User: How does this starting design, a 63-residue minibinder, sit on its target, an acetyltransferase from an unclassified Spiroplasma?

Target: MKENKVTKKSFFRNSGEKKVLRITSENDVKSYLFYTDISNILFILENGINPVNNIRDLITTEYTVWSYLEHDESIGLEFDNSNRKNFWGWIEESEADIKSIAVIGIDPSTLSDITVYDWSYDDKSKTVAINEPIGVEAIQWIMVKEKAEFNAIKARVSILNLKIRIFLGDNGSIIES

Starting binder: SMTKAELDVLLKELEKTFFDLIAELDEMKKQGLDKSNEEFRAVFQEAVSVIAQIKETSRKILQ

Expert: Its two helices lie across a mostly helical patch. Binder L11, I61 and L62 meet target L42, while F18, F19 and I54 gather around target F43. Binder D8, K12 and R59 form salt bridges with target R156, E46 and D37, respectively. All structures and binding outcomes here are computational estimates, not measurements. Each trial edits the incumbent, the best binder so far.

User: Does Q31→N lose or gain predicted affinity?

Expert: Neither, so the incumbent stays. Both amides, on helix 1, lack a steady target contact. Binder F40 picks up target W66, without evident benefit.

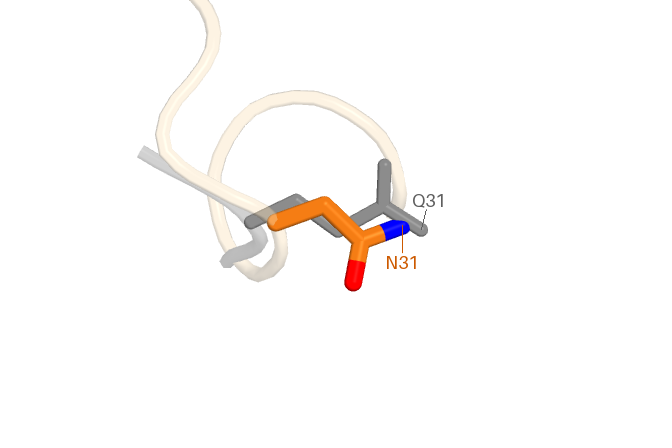
Q31→N, with the old side chain gray and the new orange; target residues, blue in these close-ups, are too distant to appear. Only one of the repeated predictions is pictured each time, with dashes for its possible hydrogen bonds; a bond that most other predictions lack is treated as absent in the text.

User: Characterise the effect of F40→K with F44→W.

Expert: Neutral: predicted binding is about the same, and neither is kept. On helix 2, position 40 only grazes target L69 either way. The larger ring at 44 keeps target V65 and trades L69 for E62, perhaps an even exchange.

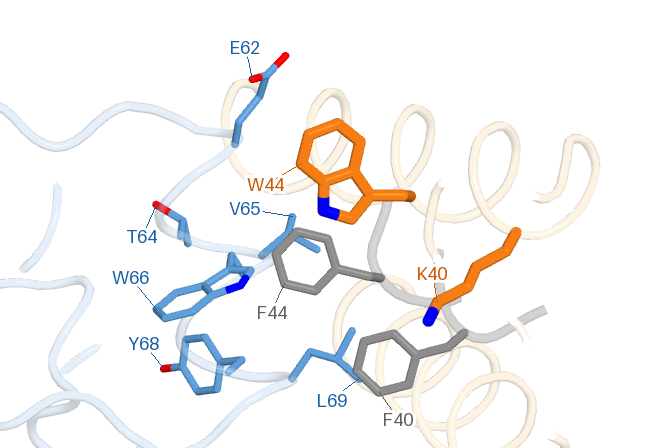
F40→K and F44→W near target E62, V65 and L69.

User: Can S58→Q be regarded as beneficial?

Expert: No, it is predicted to be detrimental and is dropped. Serine on helix 2 rests against target S39 and hydrogen-bonds to its backbone. With glutamine, the binder has no reliable placement, suggesting too little room for a longer side chain.

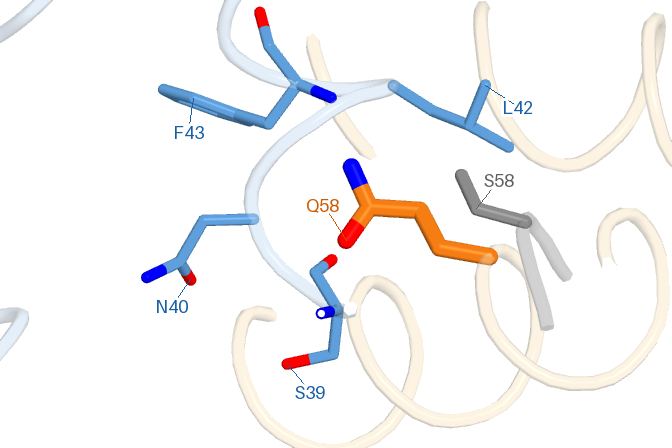
S58→Q beside target S39, L42 and F43.

User: In which direction does S58→A shift affinity?

Expert: Upward, by prediction, making this the incumbent. Alanine still touches target S39 but gives up the hydrogen bond, and binder E15 loses its hold on target F43. A small nonpolar group may suit this tight spot better than a hydroxyl that must shed water.

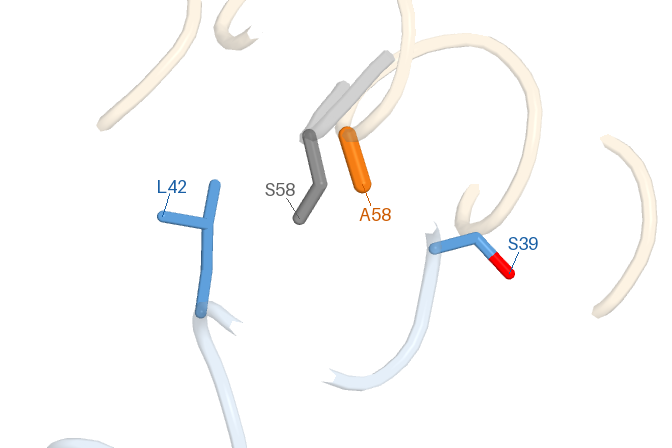
S58→A beside target S39 and L42.

User: Does binding get worse or better with E15→M, V48→M and K55→R?

Expert: Better, the predictions say, and all three carry forward. On helix 1, M15 lies against target F43 and E46, where glutamate only brushed F43. On helix 2, M48 keeps valine's contacts with target T61 and E62, while R55 retains target S39 and adds a hydrogen bond to T64. Binder A58 moves from target S39 to L42. Covering an aromatic ring and removing an acid near E46 could both help, but no edit is isolated.

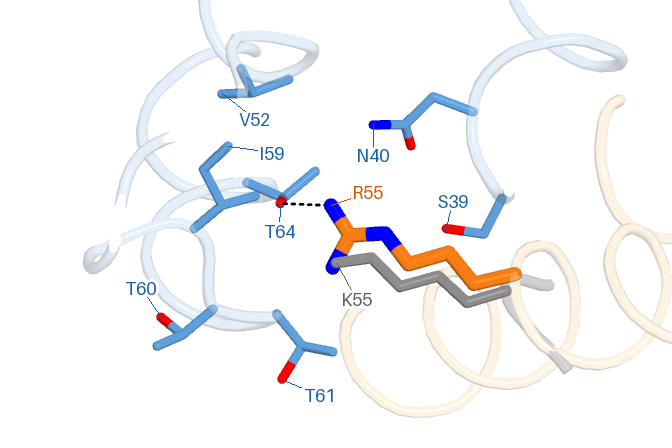
K55→R among target S39, N40 and T64.

User: Where does a variant with D26→I, M48→V and A58→N stand?

Expert: Far behind the incumbent in predicted binding, with no dependable pose. Previously, D26 skimmed target L69, M48 met T61 and E62, and A58 sat against L42. Crowding by asparagine would echo glutamine at 58, though the other edits may contribute.

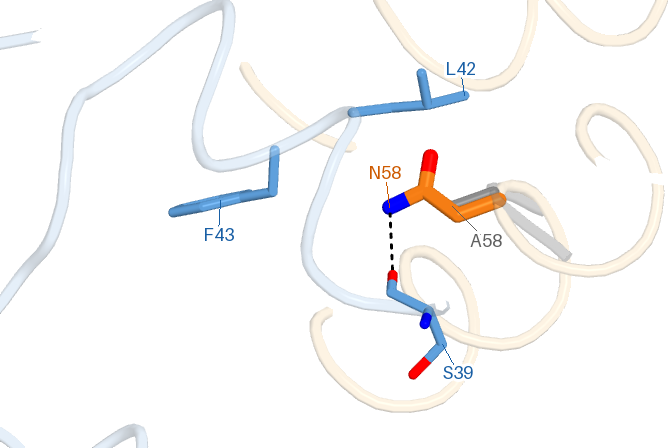
A58→N beside target S39, L42 and F43.

User: Does F18→Y lose or gain affinity?

Expert: It loses predicted affinity, so the incumbent stays. Either ring on helix 1 leans on target Y68, while binder R55 loses contact with target S39. These contacts do not clearly explain the hydroxyl's cost.

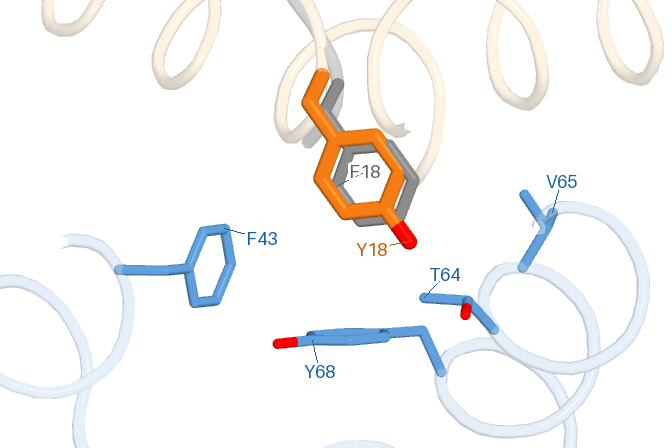
F18→Y near target F43 and Y68.

User: Characterise the effect of M48→L, A58→Y and R59→V.

Expert: Very unfavourable: predicted binding falls sharply, and the placement becomes uncertain. In the incumbent, these residues touch target T61 and E62, L42, and S39, respectively. Tyrosine probably overfills alanine's space, and valine lacks arginine's reach and charge, but their effects cannot be separated.

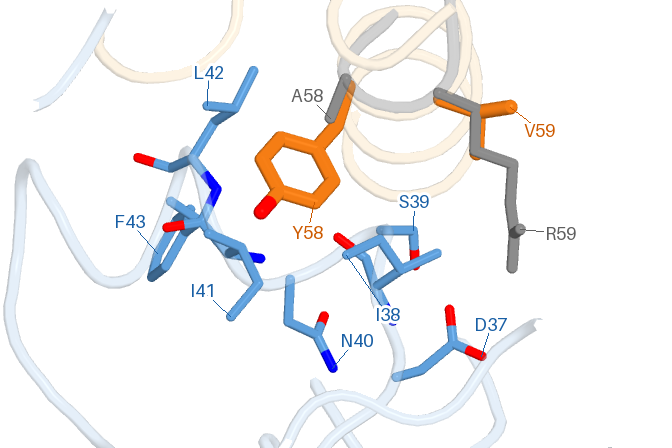
A58→Y and R59→V, overlaid on the earlier pose near target D37, S39 and L42.

User: Is L11→K beneficial for engaging the target?

Expert: No, it is predicted to be severely detrimental, leaving no credible pose. Leucine on helix 1 covers target L42. Lysine would bring a positive charge onto that greasy surface, near target R156, which plausibly explains the loss.

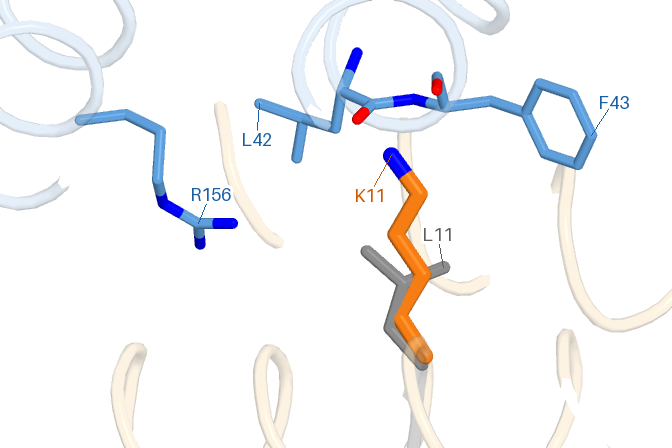
L11→K, overlaid on the earlier pose near target L42, F43 and R156.

User: Which way do A52→S and L62→P shift affinity?

Expert: Steeply downward in the prediction, with no settled binding mode. A52 hardly reaches target T61, whereas L62, at the end of helix 2, nestles among target I38, L42 and I153. Proline is the likelier cause, since it offers less hydrophobic reach and disrupts helical hydrogen bonding.

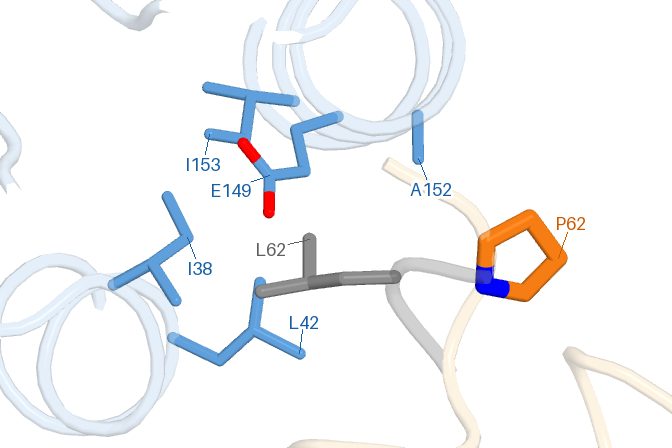
L62→P, overlaid on the earlier pose near target I38, L42 and I153.

User: Is binding worse or better with F44→W, A47→G and L62→I?

Expert: Much worse, by prediction, and the complex is poorly defined. In the incumbent, F44 meets target E62, V65, W66 and L69, and A47 touches V65. Tryptophan was tolerated earlier, so suspicion falls more on glycine loosening helix 2, or on branched isoleucine fitting poorly into leucine's hydrophobic niche.

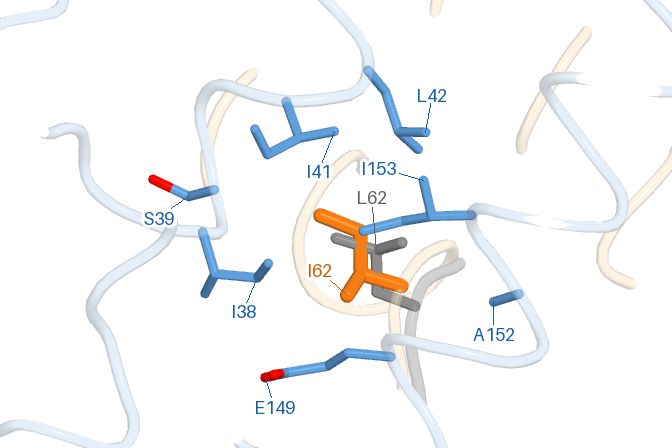
L62→I, overlaid on the earlier pose near target I38, L42 and I153.

User: Where does D8→S stand relative to the incumbent?

Expert: Behind it in predicted binding. The salt bridge from helix 1 to target R156 becomes a hydrogen bond from neutral serine, suggesting that the negative charge matters.

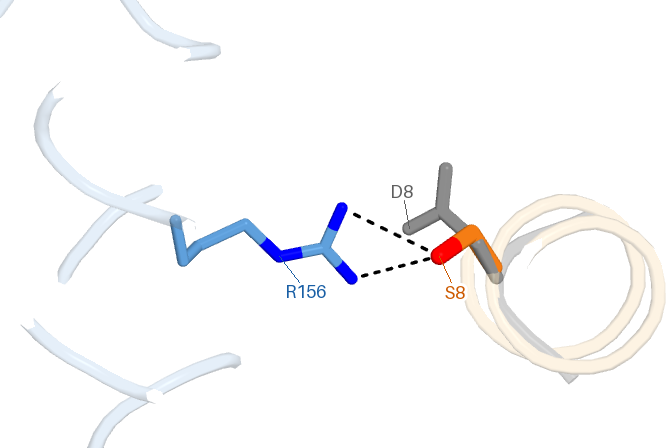
D8→S beside target R156.

User: Do F18→Y, K29→M and I51→M lose or gain affinity?

Expert: They gain predicted affinity, and all enter the incumbent. Y18 turns from target Y68 to F43, and M51 on helix 2 leaves target T61 and T64 for that same ring. M29 forfeits lysine's hydrogen bond to the target L69 backbone, and binder I22 also loses L69. Fuller enclosure of F43 may outweigh these losses. Since F18→Y alone fared worse, the gain seems to need one or both methionines.

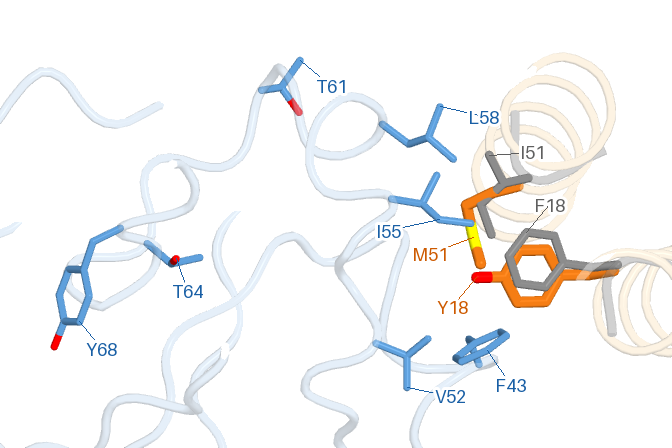
F18→Y and I51→M among target F43, T61, T64 and Y68.

User: Characterise the effect of D8→E with L11→Y.

Expert: Strongly unfavourable for predicted binding, so both are discarded. E8 preserves the bridge to target R156, and Y11 keeps target L42 while adding a hydrogen bond to the F43 backbone. However, binder K12 and M15 lose target E46, and Y18 loses F43. The larger side chains may nudge helix 1 out of position.

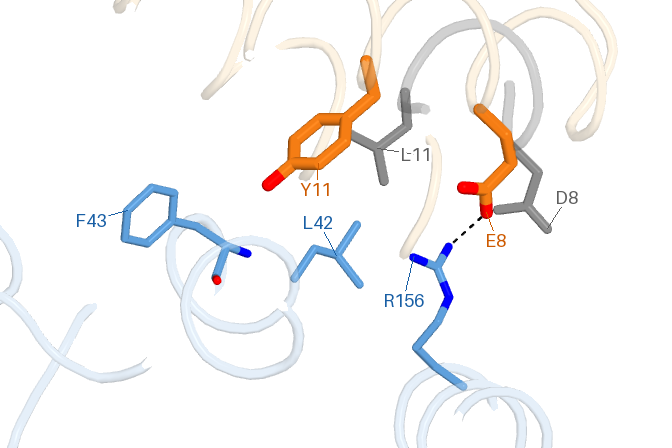
D8→E and L11→Y near target L42, F43 and R156.

User: Can K12→M, F19→K and R55→I be regarded as beneficial?

Expert: No, they are predicted to be highly detrimental, with no trustworthy pose. They remove the K12 bridge to target E46, the F19 ring against target F43 and N47, and the R55 side chain that touches target S39 and now hydrogen-bonds to N40. Any of these could matter.

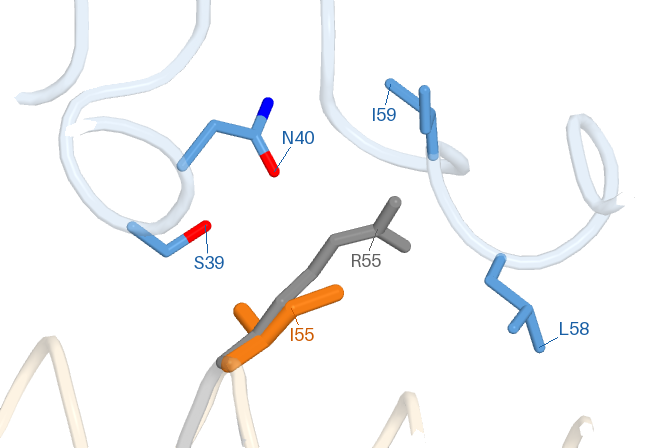
R55→I, overlaid on the earlier pose near target S39, N40 and L58.

User: In which direction do F44→N and M48→V shift affinity?

Expert: Upward, as modelled, and both are kept. By now, neither F44 nor M48 has a steady target contact. N44 just brushes target T64, V48 grazes Y63, and the pose shifts. Less bulk on helix 2 may let the binder settle differently, but such faint contacts cannot explain the gain.

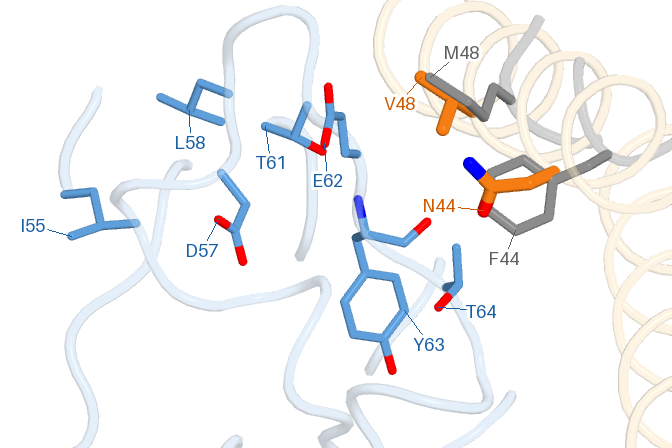
F44→N and M48→V near target Y63 and T64.

User: Which design is best overall?

Expert: That last incumbent, predicted to bind far better than the start, with a confidently modelled interface. It carries E15→M, F18→Y, K29→M, F44→N, I51→M, K55→R and S58→A, with position 48 back to valine.

Final binder: SMTKAELDVLLKELMKTYFDLIAELDEMMKQGLDKSNEEFRAVNQEAVSVMAQIRETARKILQ

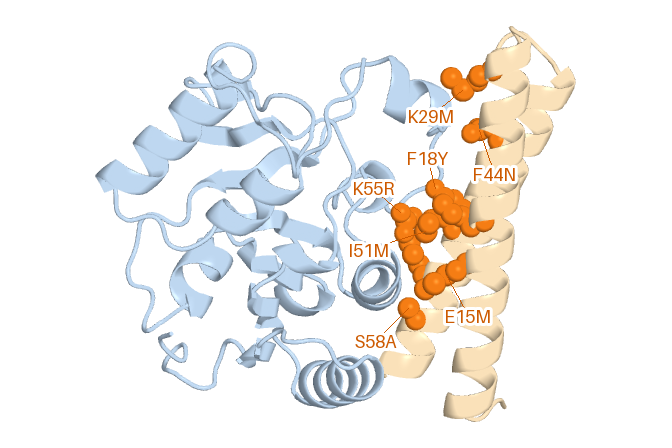
The final complex, with the target pale blue, the binder pale orange and side chains that differ from the start as orange spheres.

User: What does this target want from a binder?

Expert: The predictions favor hydrophobic cover over target L42 and F43. Binder L11, A58, I61 and L62 surround L42, with L62 also reaching target I38 and I153. Binder M15, Y18, F19, M51 and I54 enclose F43, though tyrosine at 18 is favored only alongside other edits.

Around that core, they favor an acid at binder 8 facing target R156, backed by a single-edit comparison. Less directly supported are K12 facing target E46, R59 facing target D37, and R55 hydrogen-bonding to target N40 and the V52 backbone. Binder 44 need not be aromatic in the final pose.

They argue against anything larger than alanine at binder 58 and against lysine at 11. Tyrosine at 11, glycine at 47, and proline or isoleucine at 62 also look risky, although each appears only in combination.